# Side-chain substitutions in a nanobody directed at a VOC domain

The surface considered here is formed by a helix, a strand and their adjoining loops, and it mixes charged, polar and aliphatic side chains. It belongs to the target, a VOC domain-containing protein from the PVC group of bacteria. The binder is a nanobody, with variable loops CDR1, CDR2 and CDR3.

Target sequence: MNVERVKYVIWANDMDRALNFYETVFDGEIAKRSEVISEVVVAGATIGIHGGGEGSVTWTGMTFQVADVVQGASEVKAAGGTLTREPQEEDGEPPHLAMCRDPEGNEFMLTRKRS

Starting nanobody: QVQLVESGGGLVQAGDSLRLSCAASGRTISDLAMAWFRQAPGKEREFVAAISWSGGNTYYADSVRGRFTISKDNAKNTVNLRMNSLKSEDTAIYYCAASERFSRRKAADPDYYDYWGQGTQVTVSS

Here is the predicted structure of the unmutated complex.
Amino acid sequence: MNVERVKYVIWANDMDRALNFYETVFDGEIAKRSEVISEVVVAGATIGIHGGGEGSVTWTGMTFQVADVVQGASEVKAAGGTLTREPQEEDGEPPHLAMCRDPEGNEFMLTRKRS
Amino acid sequence: QVQLVESGGGLVQAGDSLRLSCAASGRTISDLAMAWFRQAPGKEREFVAAISWSGGNTYYADSVRGRFTISKDNAKNTVNLRMNSLKSEDTAIYYCAASERFSRRKAADPDYYDYWGQGTQVTVSS
């Protein structure tokens, strides 16, 4: 099997709300927009967003590695997301993980590179 | 096919306000990211302002932030640029541009836009 592309697919009840969230929080590029399927590019990876989501809480498996998880968590909240696990310091190091939810019910992680 | 026609340019004095309008045809502007660029004589075309397809996100060049406002009127299928506190340095031909994509990072790059208007002259005298 020759794989030409891999992308994540998540669901949105409100397509524009989802697109605005990923554009605002992750500086995503809206490469394709439609009511059925849109595509956002973040750090070279493609997130497909399918319309018709019902707002169900869904663990997506997406993990976004960022420099500052605390600042990233604040940006998620400011853009209409929520945290399901707050960032916590461990052994005097900056927090390495936050558990987040976008406005459509899709759950994902913020992580940082550990030293 | 998208066609863009700018209007509202003219001669004004420093400190005045002016409103530019860009009428789109062939496509609804709710499906387009829109921008204004300007070009003064002897200079390269420079970014002024951009607005996302939904109208929810706007971006401005530092030279115009706080003075200019970009907005959409979906009912008229137009994008507008309200220019307050005009300066002689704002003298330029103003161009409307559109793209089917949107990226905050690339909003200031003229190569990101597929459709362009013919421009409208704005002249600000002292």

Residues are numbered sequentially along each chain, without an antibody numbering scheme. On the target, the helix presents D16, R17, L19, N20, E23 and T24. A loop containing D27 and G28 leads into the strand from E29 to K32, followed by loop residues R33 and S34.

All structures and effects on binding are computed, so they are plausible estimates and not measurements. Every mutation is in the binder, and each variant is built on and compared with the best design so far, called the working design.

## D31N

D31N replaces an acid in CDR1 with its amide. The starting design cannot be placed reliably on the target, so D31 has no assignable partners. With D31N, predicted affinity is about maintained. Placement remains uncertain, and the mutation is not kept.

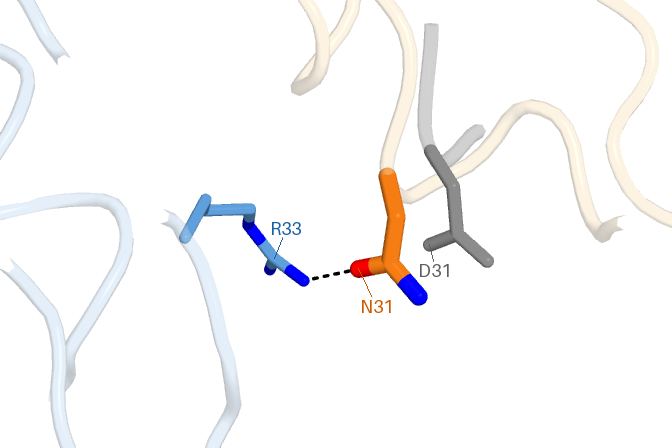
D31N near target R33, with the old side chain in gray, the new one in orange and the target in blue. Throughout, dashed lines are the polar contacts of just the one model drawn; only those that persist from model to model count as bonds in the text.

## N57K + R105Y

This variant adds a positive charge to CDR2 and removes one from CDR3, at positions whose contacts are unknown. The pair is predicted to be unfavorable for binding. No dependable interface emerges to explain the loss.

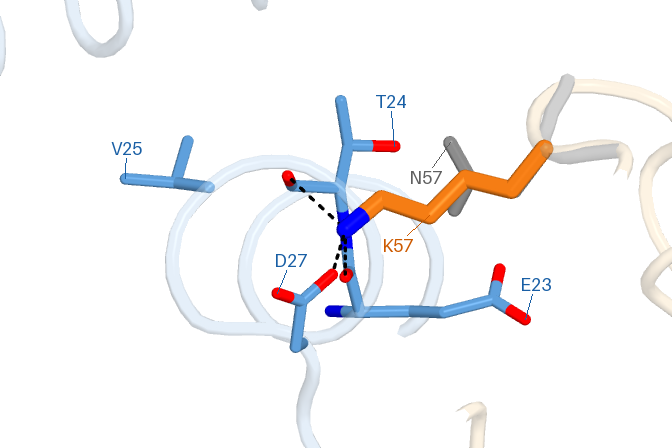
N57K with target E23, T24, V25 and D27, the old binder superposed on the new pose.

## N57F + R101L

Hydrophobic side chains replace N57 in CDR2 and R101 in CDR3, neither of which has established partners. Should the pair be adopted, the target is expected to be held more weakly. The complex stays ill defined, and the two effects cannot be separated.

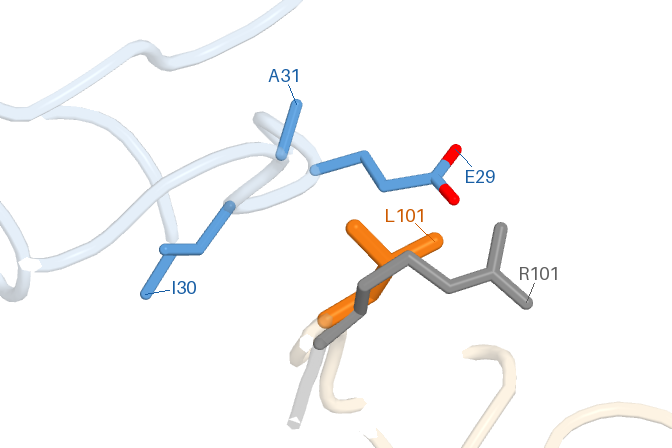
R101L with target E29, I30 and A31.

## R101I

Here R101, its contacts still undefined, becomes isoleucine. Should the binder carry R101I, its predicted affinity falls. The arginine appears useful, although no trustworthy structure shows why.

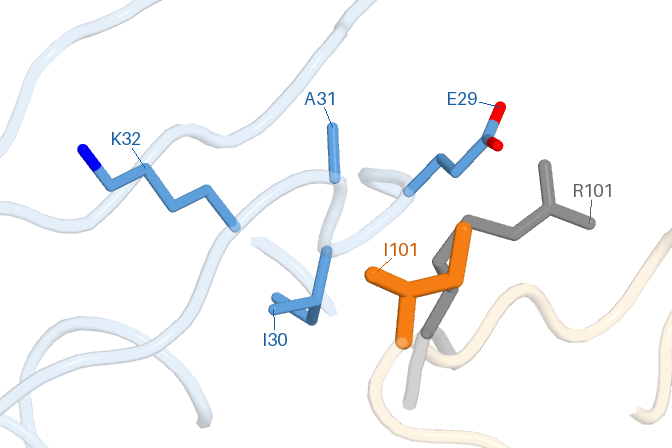
R101I with target E29 to K32.

## W53A + D114F

This variant removes an aromatic side chain from CDR2 and substitutes one for an acid in CDR3, again without known contacts. With these mutations, computed affinity worsens. The binder's position is too uncertain to suggest a cause.

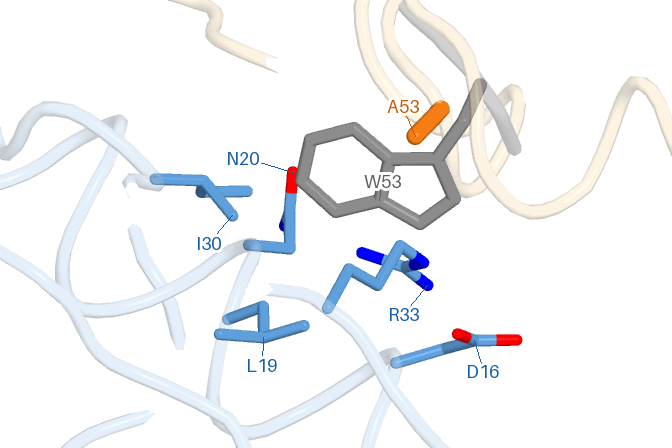
W53A with target D16, L19, N20, I30 and R33.

## W53S + R104K

W53 becomes a small polar residue, while R104 in CDR3 keeps its charge as lysine. Neither original side chain has identifiable partners. The modelled effect on binding is unfavorable. No reliable contacts account for it, and the starting sequence remains the working design.

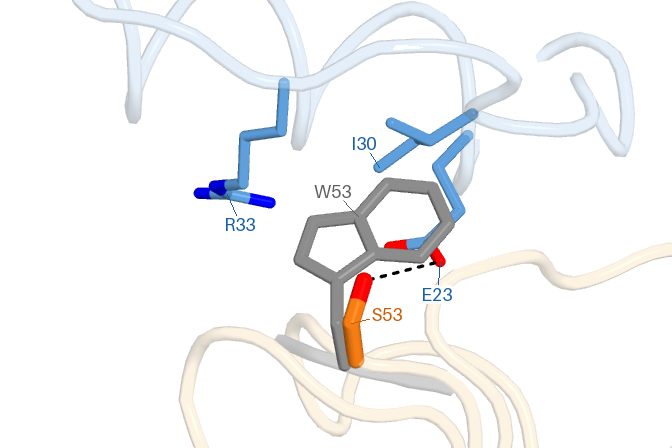
W53S with target E23, I30 and R33, the old binder superposed on the new pose.

## D31N + W53L

D31N returns alongside leucine at position 53, with no prior contacts to go on. Should both be adopted, the target is predicted to be held more tightly.

The binder now takes a defined position. Its N31 hydrogen-bonds to target R33, and its L53 rests against target I30 and R33. Because D31N alone makes little difference, the gain seems to require W53L, possibly in cooperation with N31. Leucine may fit the aliphatic surfaces of these target residues better than the bulkier tryptophan does. This variant becomes the working design.

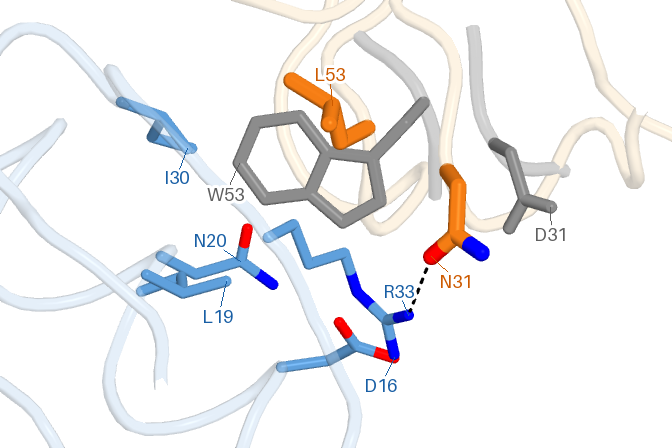
D31N + W53L with target D16, L19, N20, I30 and R33.

## G56L + S103Y

Both mutations enlarge small residues: G56 in CDR2 only grazes target N20, and S103 in CDR3 lies against target E29. Should the binder carry the pair, its computed affinity rises.

L56 now sits against target N20, while Y103 contacts target D27 and E29 and hydrogen-bonds to D27. Nearby, the hydrogen bond to target N20 passes from binder S54 to binder N57, which gives up its packing against target E23 and its bond to T24. The larger side chains probably cover the surface more fully, though neither can be credited alone. Both are carried forward.

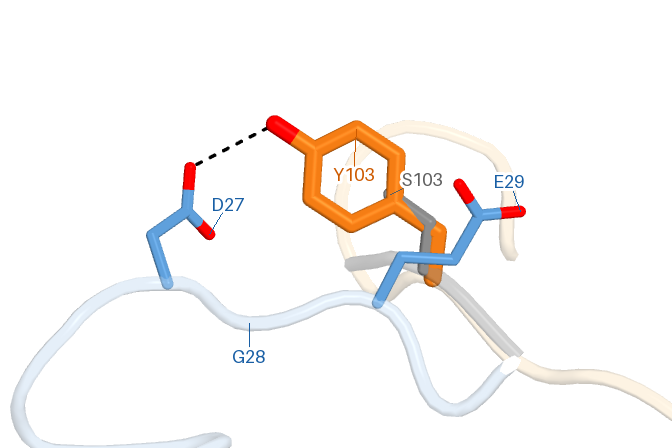
S103Y with target D27, G28 and E29.

## S54H

S54 in CDR2, which touches D16 on the target helix, becomes histidine. With S54H, predicted affinity worsens sharply. The binder loses its defined placement, perhaps because a ring does not fit so close to the helix.

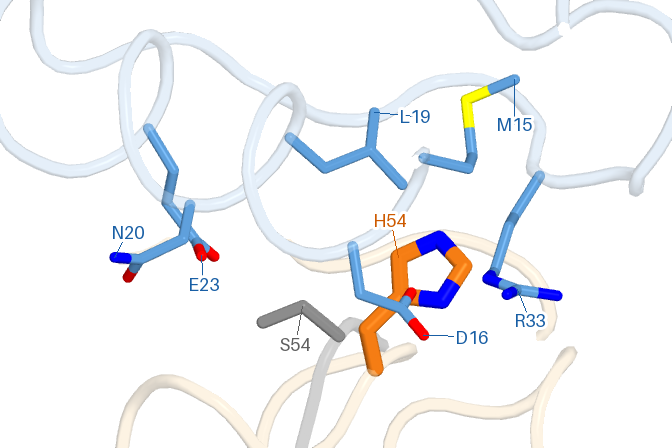
S54H overlaid on the earlier pose, with target residues including D16, L19 and N20.

## R101F + R104Y

Aromatic residues replace two CDR3 arginines. R101 forms a salt bridge with target E29 and contacts A31, while R104 lies against target D27 and pairs with its charge. The change is predicted to be strongly unfavorable. No dependable complex remains, plausibly because neither ring can complement an acidic partner's charge.

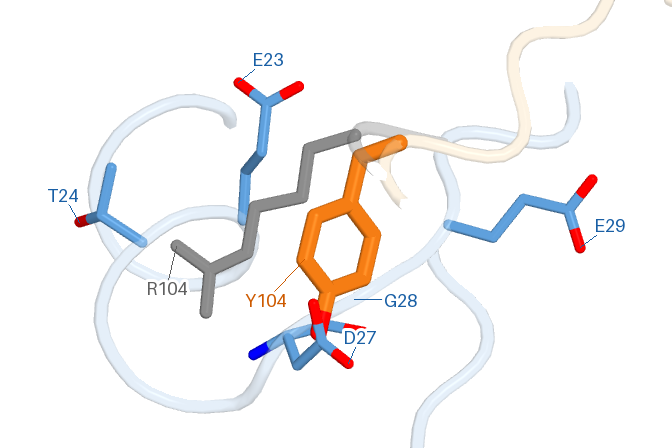
R104Y overlaid on the earlier pose, with target E23, T24, D27, G28 and E29.

## S54Y + R104D

S54, beside target D16, gains a ring, and R104, salt-bridged to target D27, reverses its charge. Should the pair be adopted, the target is expected to be held far more weakly. New contacts cannot be assigned. Crowding at position 54 would agree with S54H, and repulsion between binder D104 and target D27 may also contribute.

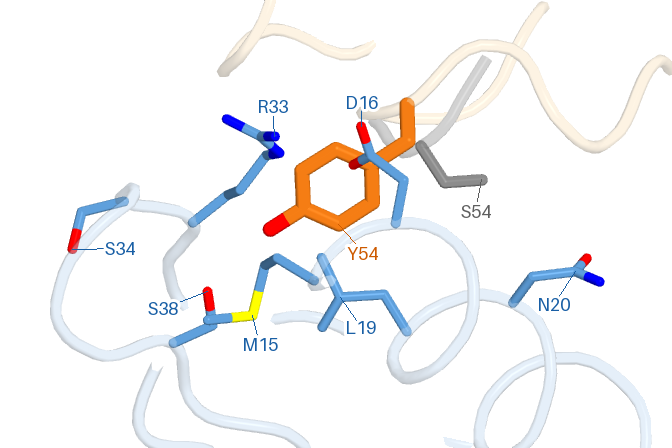
S54Y overlaid on the earlier pose, with target residues including D16, L19 and R33.

## F102Q + Y112V

This variant removes two rings from CDR3. F102 leans on target E23 and shares a backbone hydrogen bond with target I30, while Y112 hydrogen-bonds to target E29. Should the binder carry both mutations, its modelled affinity falls steeply. Its position becomes uncertain. Valine lacks the tyrosine hydroxyl, and glutamine may brace the backbone pairing less well than phenylalanine, so either could be responsible.

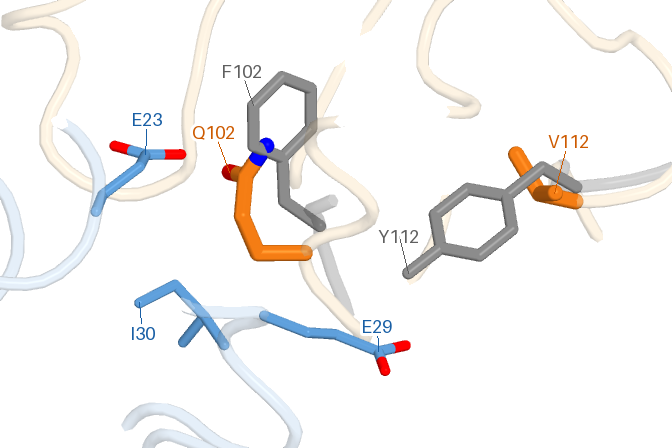
F102Q + Y112V overlaid on the earlier pose, with target E23, E29 and I30.

## R101L

Leucine replaces the arginine that contacts target E29 and A31, this time with no accompanying mutation. With R101L, computed affinity worsens greatly, and the binder is no longer reliably placed. Leucine offers nonpolar surface but no salt bridge. Together with R101I, this suggests that the position needs arginine's charge and reach.

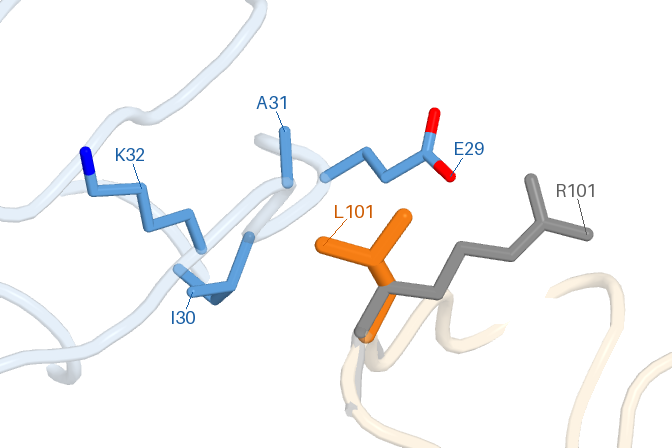
R101L overlaid on the earlier pose, with target E29 to K32.

## F102Y + R104F

F102, which contacts target E23 and I30, gains a hydroxyl, and R104, the partner of target D27, becomes phenylalanine. The predicted effect on binding is highly unfavorable. The interface is left undefined. Loss of the salt bridge is a likely contributor, but a cost from the hydroxyl cannot be excluded.

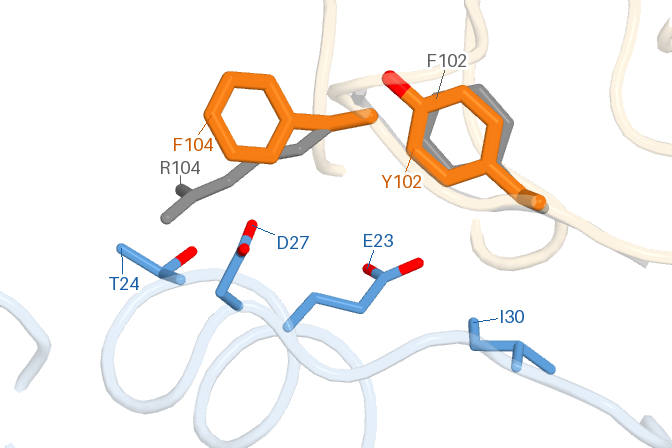
F102Y + R104F with target E23, T24, D27 and I30.

## N57S

N57, which hydrogen-bonds to target N20 and E23 in the working design, is shortened to serine. Should N57S be adopted, the target is predicted to be held more tightly. S57 retains the bond to N20 but not the one to E23, so the contacts alone do not explain the gain. A smaller polar group may sit more easily against the helix. N57S joins the working design.

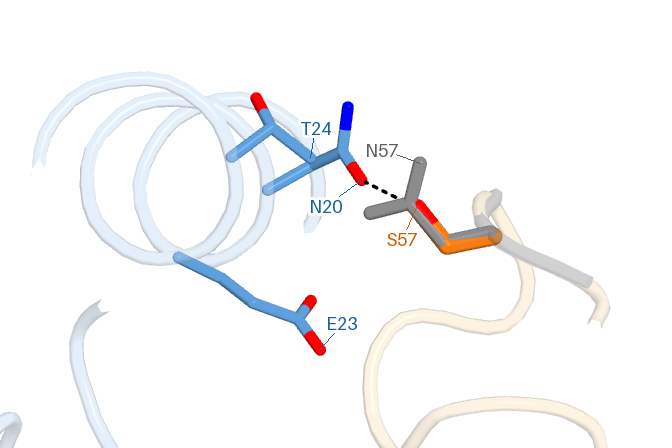
N57S with target N20, E23 and T24.

## L56F + R101W

Large aromatic residues replace L56, now against target D16 and N20, and R101, still in contact with target E29 and A31. Should the binder carry the pair, its expected affinity falls sharply. No reliable placement survives. The result fits the other losses of R101, leaving the effect of L56F unknown.

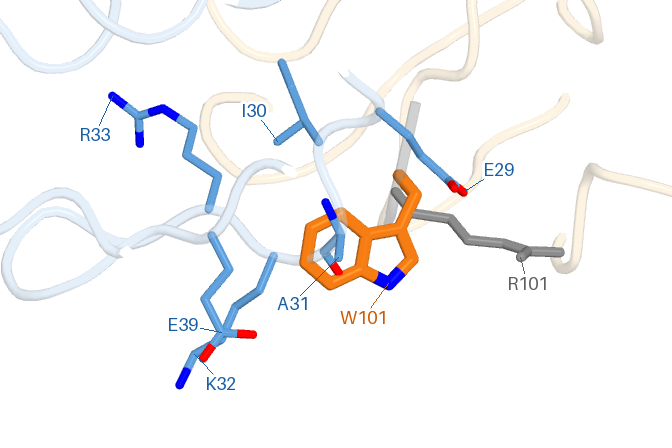
R101W overlaid on the earlier pose, with target E29 to R33 and E39.

## N31Q

N31, hydrogen-bonded to target R33, is lengthened by a methylene group. With N31Q, predicted affinity worsens greatly, and the complex becomes uncertain. Since the amide is preserved, the likely cause is geometry: asparagine and the original aspartate share a length that glutamine exceeds.

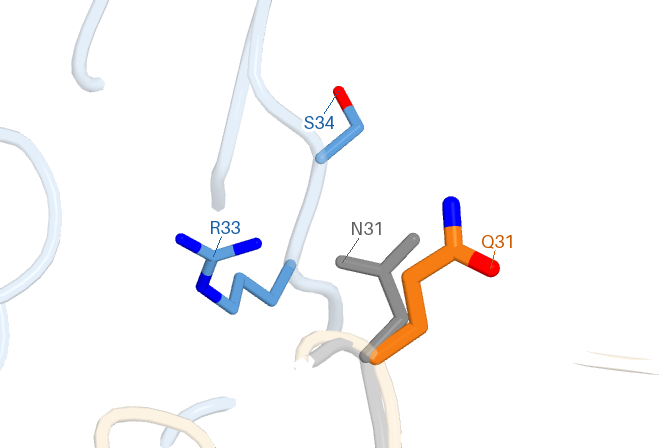
N31Q overlaid on the earlier pose, with target R33 and S34.

## D31N + W53L + G56L + N57S + S103Y taken together

The best design overall carries these five mutations. It is predicted to bind far better than the starting nanobody, although its modelled interface is only moderately certain.

Final nanobody: QVQLVESGGGLVQAGDSLRLSCAASGRTISNLAMAWFRQAPGKEREFVAAISLSGLSTYYADSVRGRFTISKDNAKNTVNLRMNSLKSEDTAIYYCAASERFYRRKAADPDYYDYWGQGTQVTVSS

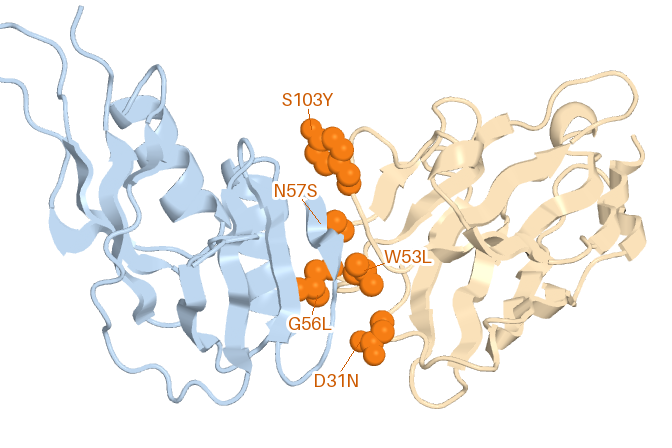
The final complex, with the target in pale blue, the binder in pale orange and the mutated side chains as orange spheres.

The predictions favor a CDR3 that meets the target's acidic loop and strand with positive charges and hydrogen-bond donors. Binder R101 pairs with target E29, and binder R104 and R105 pair with target D27. The binder's Y103 and Y112 hydrogen-bond to those same acids, while its F102 rests on target E23 and pairs with the backbone of I30. The evidence is firmest for R101, since the others are changed only in pairs.

Along the target helix, the predictions favor small polar residues at binder positions 54 and 57, with leucine at 56 covering target D16 and N20. Around target R33, they favor leucine at 53 and a short amide at 31, accompanied by a backbone hydrogen bond from binder S30. They argue against a ring at 54, a longer amide at 31, and trading the CDR3 arginines for hydrophobic or acidic residues.